Binder edits against a NusB/RsmB/TIM44 domain-containing protein

The target was a NusB/RsmB/TIM44 domain-containing protein from Acholeplasmataceae.

Target sequence: MEDKIARIKAMIYLYNADINNELDLDAKFIKEKCNDKLAYSIIIGTLMKLDSIDFLINKYITNYSLNRLNYVTRSIVRSATYELIYTDAKPEVVINTALDLCHEYTELEHGESSRLVNSLLDRIYKETKDGRS

Starting minibinder sequence: MSEEVLRRFRDFIDEYLDEYTGMVGSEGDYEFAYMAFQLAVRKKFSDLSEEERRELLDRYEGYFRERFEEILRRKQ

The predicted pose of the binder on its target:
Amino acid sequence: MEDKIARIKAMIYLYNADINNELDLDAKFIKEKCNDKLAYSIIIGTLMKLDSIDFLINKYITNYSLNRLNYVTRSIVRSATYELIYTDAKPEVVINTALDLCHEYTELEHGESSRLVNSLLDRIYKETKDGRS
Amino acid sequence: MSEEVLRRFRDFIDEYLDEYTGMVGSEGDYEFAYMAFQLAVRKKFSDLSEEERRELLDRYEGYFRERFEEILRRKQ
């Protein structure tokens, strides 16, 4: 459960940065705000790769766009995409944790659902890392 | 606001922090823990209005902080 807590911290950081239009990478500032090593690496990695991550999300999201997701769901999908693509984290753990966070922390407003997030993350993983690298 | 709702909210604070004691590692974790809790309240208390949820959060922030600090002290 220690890794889920790190993912909650990353979600909260990215959410807060997003709503304040402060998604710029400032490693020193992030280190001062976040003392959890795994959370720090997810935050830094997500922000470092943000344009690529957003491109992948928009490419594979069906009948939706990243900007139409609520801020909490967007933060969950961004950090999960980072872990799926750029780390050796087990994809089933990353995806199941992302669904748990959706159930715990986000209203499924504006057509958002566990199925959308599950389908999206599964497609991103399969189309980018599933035996093609 | 009814006494039943107030007790329900305090109980949720205790339940949330007990379930997520791993978020309580240092004083620096408070900001993350409280913000995560605020998001959880939006879902858990969706039967209340936004104004009612804000009132509860404002009223019980001191209680949340005290419970956070109690858990942190037990870990040391």
């Amino acid at each position: 459960m220690e890794d889920k807590i790190a993912r909650i911290k990353a979600m909260i950081y990215l959410y807060n940065a997003d709503i304040n239009n402060e998604l710029d990478l400032d490693a020193k500032f992030i280190k001062e705000k976040c003392n959890d090593k795994l959370a720090y690496s997810i935050i830094i990695g997500t922000l470092m790769k943000l344009d690529s991550i957003d491109f992948l999300i928009n490419k594979y999201i069906t009948n939706y766009s990243l900007n139409r997701l609520n801020y909490v769901t967007r933060s969950i999908v961004r950090s999960a995409t980072y872990e799926l693509i750029y780390t050796d984290a087990k994809p089933e753990v990353v995806i199941n944790t992302a669904l748990d966070l959706c159930h715990e922390y986000t209203e499924l407003e504006h057509g958002e659902s566990s199925r959308l997030v599950n389908s999206l993350l599964d497609r991103i993983y399969k189309e980018t890392k599933d035996g093609r690298s | 606001m009814s006494e039943e709702v107030l007790r329900r909210f305090r109980d949720f604070i205790d339940e949330y922090l007990d379930e997520y004691t791993g978020m309580v590692g240092s004083e620096g974790d408070y900001e993350f823990a409280y913000m995560a809790f605020q998001l959880a309240v939006r879902k858990k208390f969706s039967d209340l209005s936004e104004e009612e949820r804000r009132e509860l959060l404002d009223r019980y922030e001191g209680y949340f902080r005290e419970r956070f600090e109690e858990i942190l002290r037990r870990k040391q």

All structures and changes in binding here were predicted, not measured.

Mutant 1. The binder edits were Asp29 to Leu, Phe32 to Tyr and Ala36 to Arg, all in helix 2. Asp29 had formed a salt bridge with target Lys9, Phe32 had nestled among target Lys9, Ile12, Tyr13, Lys33 and Cys34, and Ala36 had touched target Ile12. Benchmarked against the starting design, the first template, this mutant ranked far lower for predicted binding. It could not be placed reliably. Losing a charge pair and crowding polar groups against Ile12 may both have contributed.

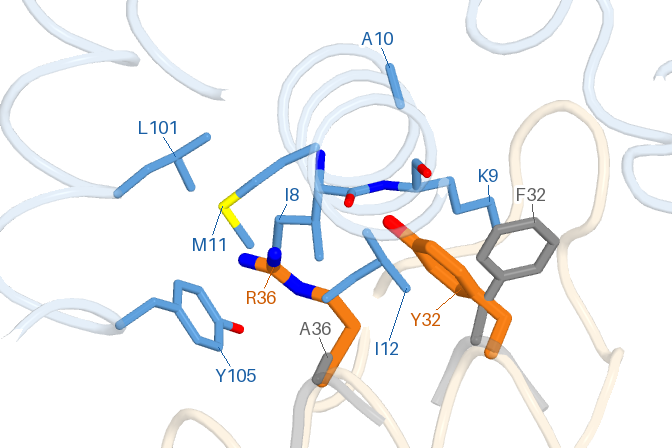
Phe32 to Tyr and Ala36 to Arg, overlaid on the template's pose near target Lys9, Ile12 and Tyr105, with old side chains gray, new ones orange and target residues blue. Each close-up shows one of several predicted models, with close polar atoms joined by dashes; the discussion ignores those that don't recur across predictions.

Mutant 2. Binder Tyr20, in a loop against target Ile8, became Ile. In helix 2, Leu39, against target Tyr15 and Val72, became Tyr, and Lys43, hydrogen-bonded to the backbone of target His103, became Asn. The edits yielded a binder predicted to grip far less firmly than the template. Its position was uncertain. Tyrosine may have been too bulky, or asparagine too short to reach the backbone.

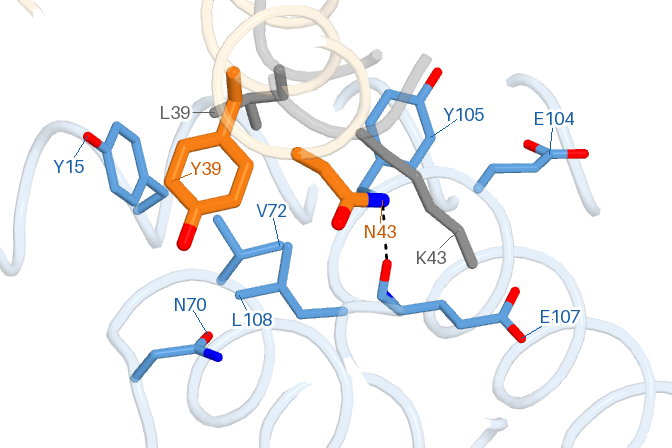
Leu39 to Tyr and Lys43 to Asn, near target Tyr15, Val72 and Glu104.

Mutant 3. The binder edits were Leu39 to Glu, Arg42 to Lys and Lys43 to Arg. Arg42 had grazed target Tyr15 and Val72, Leu39's partners, while Lys43 had met target His103. Predicted binding was greatly diminished, with no dependable arrangement. Two edits preserved charge, so a carboxylate at a hydrophobic contact was the likeliest cause, though it was not isolated.

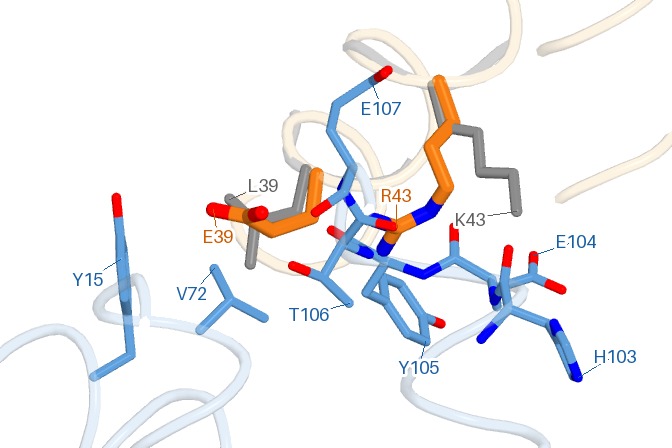
Lys43 to Arg and Leu39 to Glu, overlaid on the template's pose near target Tyr15, Val72 and His103.

Mutant 4. Binder Arg42, lightly touching target Tyr15 and Val72, was changed to Gly. By the model's reckoning, this was a far weaker binder than the template. No trustworthy complex emerged, and such faint contacts did not explain so large a loss.

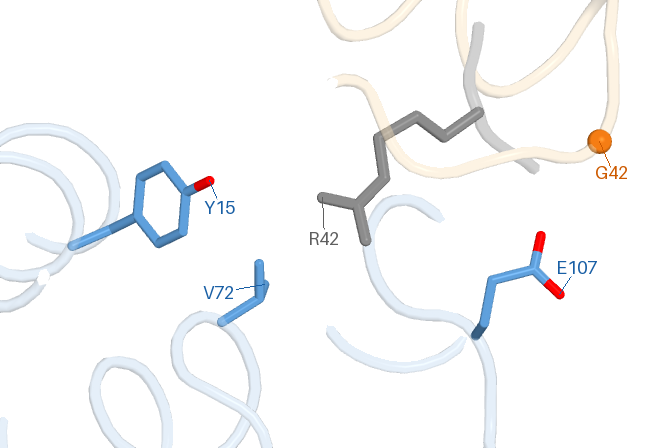
Arg42 to Gly, overlaid on the template's pose near target Tyr15 and Val72.

Mutant 5. The binder edits were Met23 to Ile, Asp29 to His and Leu39 to Phe. Met23 had lain in a loop against target Ile5 and Ile8, Asp29 had paired with target Lys9, and Leu39 had met target Tyr15 and Val72. For predicted binding, the combination was very harmful and left the placement unresolved. The lost negative charge or either reshaped hydrophobic contact could have been responsible.

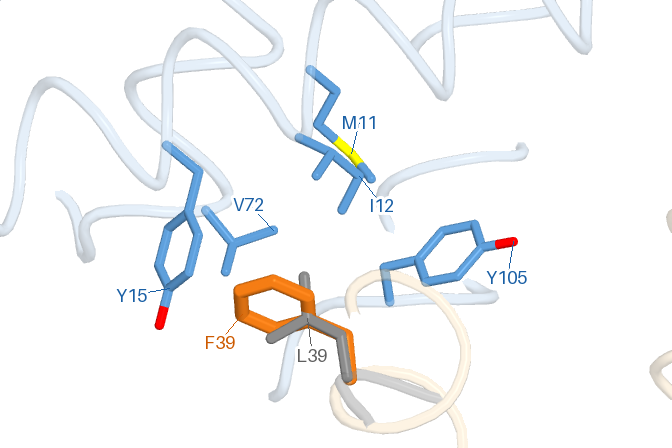
Leu39 to Phe, overlaid on the template's pose near target Tyr15, Val72 and Tyr105.

Mutant 6. Binder Arg42, at the fringe of target Tyr15 and Val72, became His. Against the template, the mutant ranked far lower for predicted binding and had no reliable placement. As with glycine, the contacts offered no clear explanation.

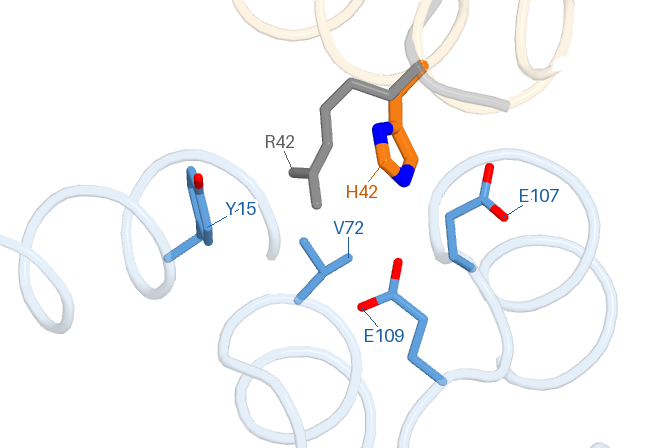
Arg42 to His, overlaid on the template's pose near target Tyr15, Val72 and Glu107.

Mutant 7. Binder Ala36, resting on target Ile12, became Leu. This yielded a binder expected to grip far less firmly than the template, with no settled position. Both residues are hydrophobic and suit a helix, so the likely problem was size: leucine may have propped helix 2 away from the target.

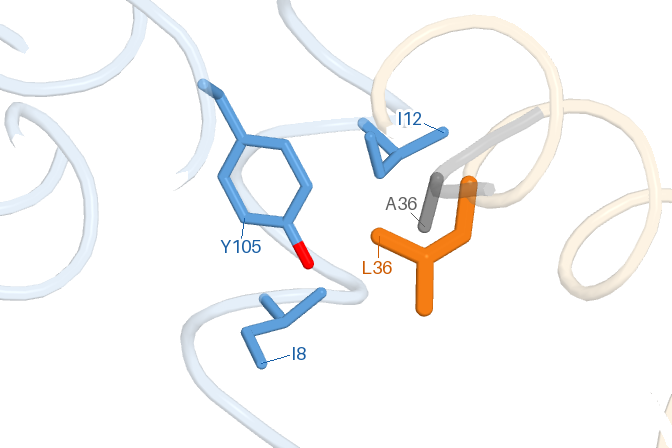
Ala36 to Leu, near target Ile8, Ile12 and Tyr105.

Mutant 8. Binder Ala40, in helix 2 against target Tyr105, became Ile. Predicted binding was enhanced, and this mutant became the template. Ile40 touched both target Glu104 and Tyr105, although binder Tyr16 lost its packing against Tyr105. The larger hydrophobic side chain probably filled space that alanine had left open.

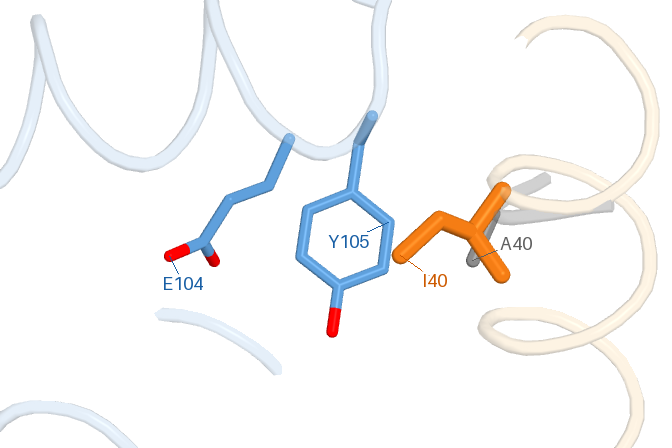
Ala40 to Ile, beside target Glu104 and Tyr105.

Mutant 9. The binder edits were Met23 to Ile, Asp29 to Asn and Ile40 to Leu. The old residues had contacted, respectively, target Ile5 and Ile8, Lys9, and Glu104 and Tyr105. By the model's reckoning, this was a much weaker binder than the template, and its orientation was uncertain. Asparagine kept aspartate's shape without its charge, a plausible cause, though the other edits could also have mattered.

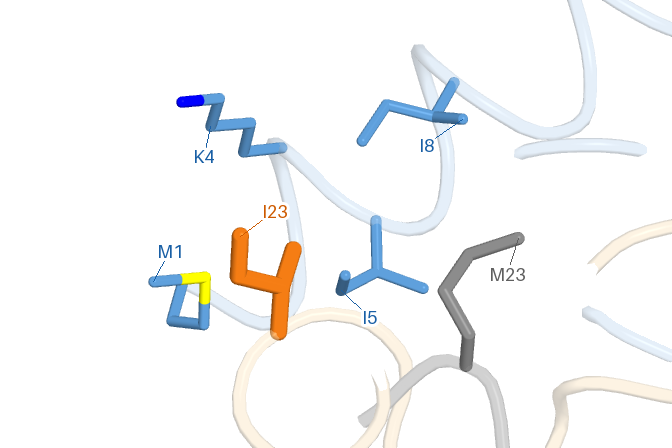
Met23 to Ile, overlaid on the template's pose near target Lys4, Ile5 and Ile8.

Mutant 10. Binder Arg42, now only brushing target Tyr15, became Asn. For predicted binding, the edit was essentially inconsequential, and it was not kept. Asn42 made no lasting target contact, so arginine seemed dispensable here. Glycine and histidine had been tried before Ile40 was present, so either the residue or the template might account for the difference.

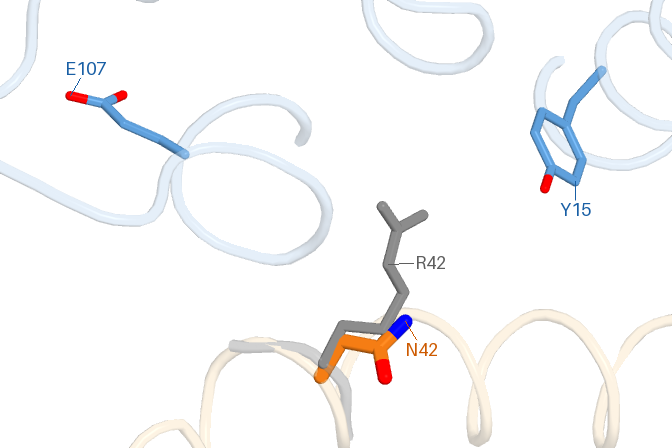
Arg42 to Asn, near target Tyr15 and Glu107.

Mutant 11. The binder edits were Leu39 to Gly, Arg42 to Leu and Lys43 to Arg. Leu39 had leaned on target Tyr15 and Val72, Arg42 had skimmed that tyrosine, and Lys43 had hydrogen-bonded to target His103. Benchmarked against the template, the mutant ranked far lower for predicted binding, without a credible complex. Glycine removed a hydrophobic contact and may have loosened the helix, making it the leading suspect.

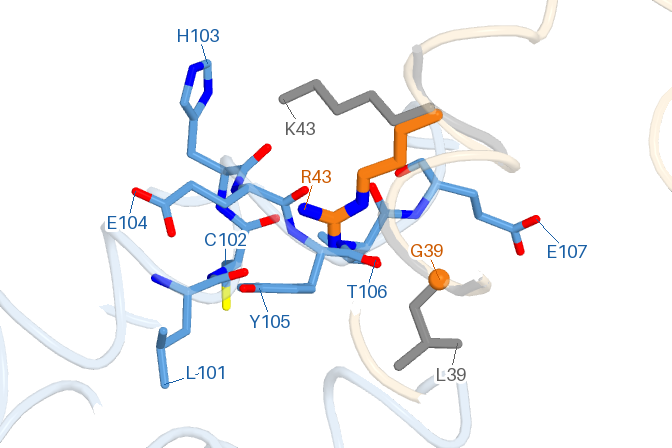
Lys43 to Arg and Leu39 to Gly, overlaid on the template's pose near target His103, Glu104 and Tyr105.

Mutant 12. The binder edits were Ala36 to Arg, Ile40 to Tyr and Lys43 to Pro. Ala36 had touched target Ile12 and Tyr105, Ile40 target Glu104 and Tyr105, and Lys43 target His103. The resulting binder was predicted to grip far less firmly than the template and could not be positioned with confidence. Two bulky side chains probably crowded the interface, while proline could have disrupted the helix.

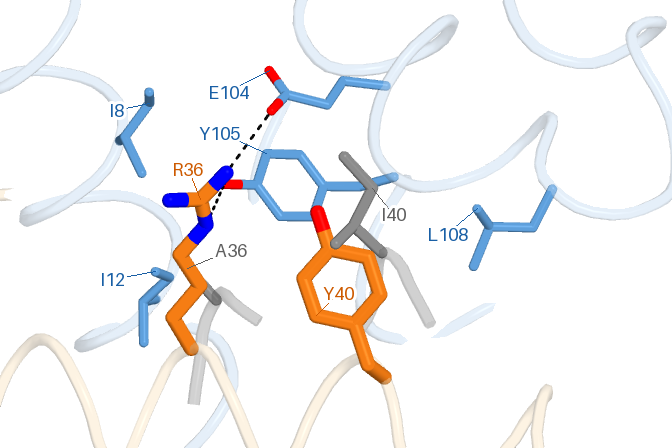
Ala36 to Arg and Ile40 to Tyr, near target Ile12, Glu104 and Tyr105.

Mutant 13. Binder Asp29, salt-bridged to target Lys9, became Leu. Predicted binding was sharply diminished, and the placement became unreliable. This edit stood alone, suggesting that the charge pair mattered and that its loss could have sufficed to undermine mutants 1, 5 and 9.

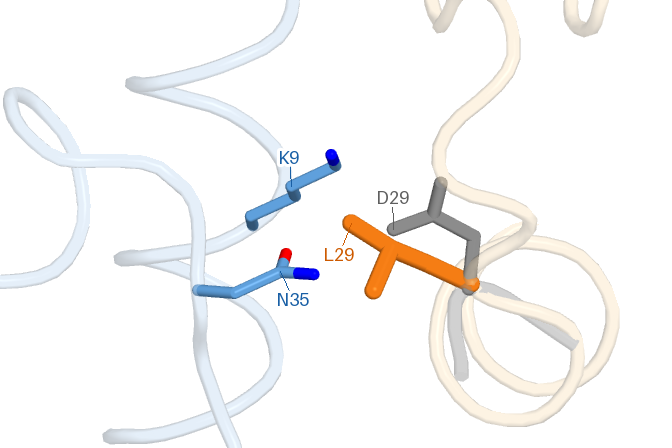
Asp29 to Leu, overlaid on the template's pose near target Lys9 and Asn35.

Mutant 14. The binder edits were Ser26 to Leu, Asp29 to Val and Leu39 to Tyr. Ser26, in a loop, had just reached target Asn35, Asp29 had paired with target Lys9, and Leu39 had met target Tyr15 and Val72. The model reckoned this a far weaker binder than the template and found no convincing arrangement. The missing salt bridge was again a likely contributor.

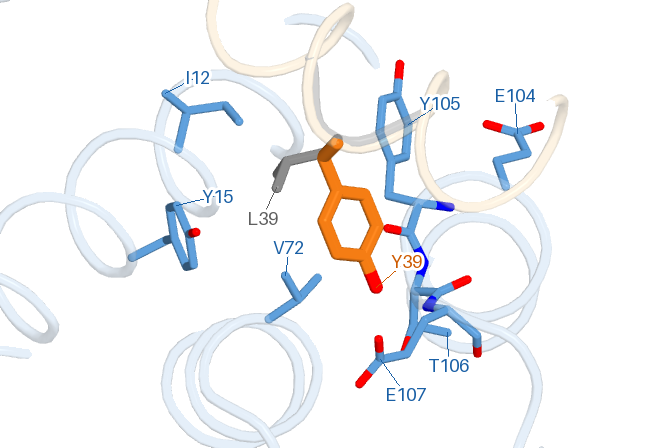
Leu39 to Tyr, overlaid on the template's pose near target Tyr15, Val72 and Tyr105.

Mutant 15. Binder Met1, at the N-terminus with no persistent target contact, became Pro. The edit made little difference to predicted binding and was not kept. Proline also stayed clear of the target, which probably explained the indifference.

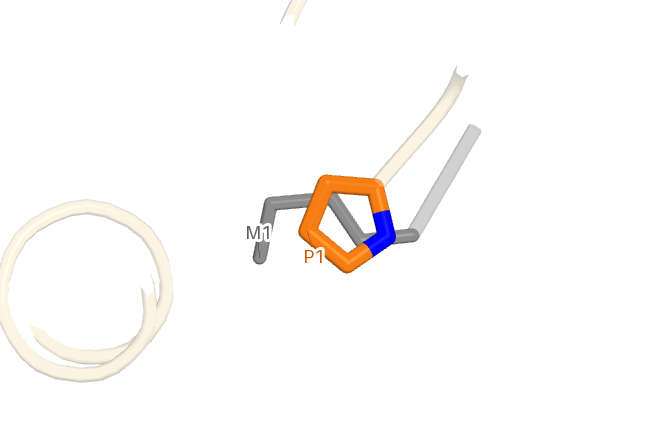
Met1 to Pro, with no target residue close enough to be drawn.

Mutant 16. The binder edits were Met1 to Pro, Phe12 to Leu in helix 1, and Lys43 to Arg. Only Lys43 had engaged the target steadily, touching and hydrogen-bonding to His103. Benchmarked against the template, the mutant ranked far higher for predicted binding, and all three edits were carried forward. Pro1 and Leu12 made no steady target contact. Arg43 hydrogen-bonded to the backbones of target His103 and Glu104 and lay against Glu104, Glu107 and Leu108. Binder Leu39 gained contact with target Tyr105, and binder Arg42 a hydrogen bond to target Tyr15, which binder Met35 stopped touching. Arginine's several hydrogen-bond donors plausibly suited this acidic helix end, in which case mutants 3 and 11 suffered from their other edits. Pro1 alone had been neutral, but an indirect effect of Leu12 could not be separated from that of Arg43.

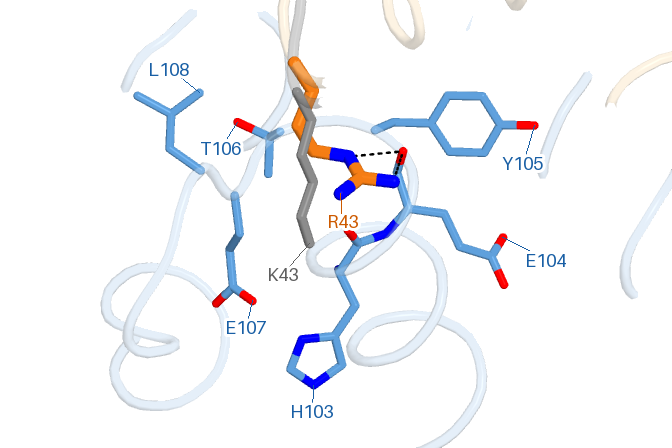
Lys43 to Arg, beside target His103, Glu104, Glu107 and Leu108.

Mutant 17. The binder edits were Phe32 to Gln, Ala36 to His and Arg43 to Met. Phe32 had sat among target Lys9, Ile12, Tyr13, Lys33 and Cys34, Ala36 against target Ile12, and Arg43 at the backbone of target His103 and Glu104. The edits yielded a binder predicted to grip far less firmly than the template, with no reliable placement. Losing the aromatic ring, crowding position 36 and removing arginine's hydrogen bonds were all possible causes.

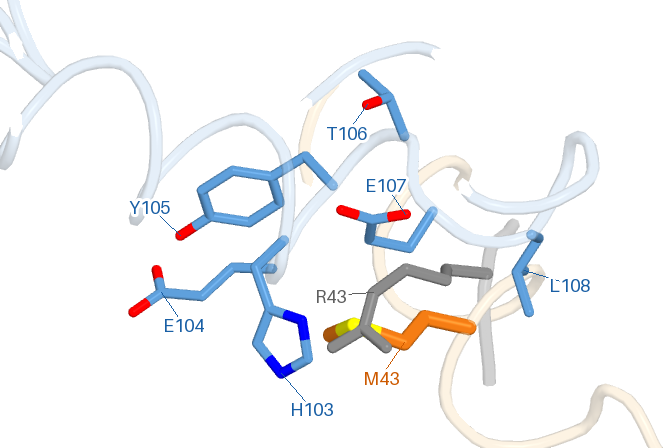
Arg43 to Met, near target His103, Glu104, Glu107 and Leu108.

The best design was mutant 16, carrying Met1 to Pro, Phe12 to Leu, Ala40 to Ile and Lys43 to Arg. Its interface was modelled confidently, and its predicted binding was far better than that of the starting design.

Final sequence: PSEEVLRRFRDLIDEYLDEYTGMVGSEGDYEFAYMAFQLIVRRKFSDLSEEERRELLDRYEGYFRERFEEILRRKQ

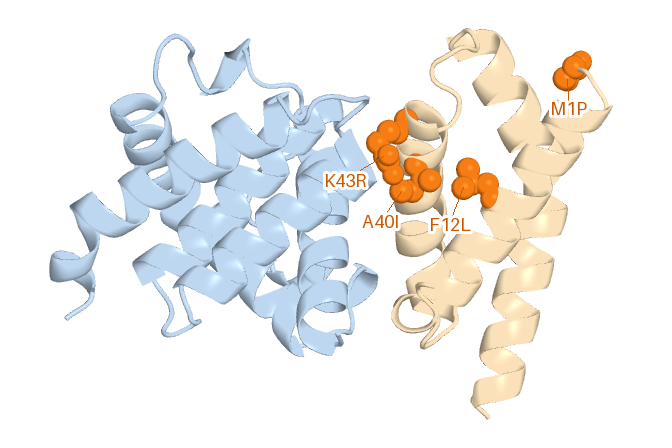
The whole final complex, with the target pale blue, the binder pale orange and side chains that differ from the start as orange spheres.

The predictions favored a binder whose helix 2 presented a closely fitted hydrophobic face: Phe32 and a small Ala36 at target Ile12, Leu39 at target Tyr15 and Val72, and Ile40 at target Tyr105. Charged residues flanked that face, with Asp29 and Glu31 pairing with target Lys9 and Lys33, and Arg43 bonding to the backbone of target His103 and Glu104. Binder Tyr20 and Met23 covered target Ile8, and binder Tyr16 hydrogen-bonded to target Tyr105. Single edits supported Asp29, Ala36 and Ile40; the other preferences rested on combined edits or modelled contacts. The predictions argued against removing the negative charge at binder position 29, enlarging 36, or placing glycine or histidine at 42. Less directly, since it was never changed alone, they favored leaving Leu39 in place over a charged, aromatic or glycine replacement.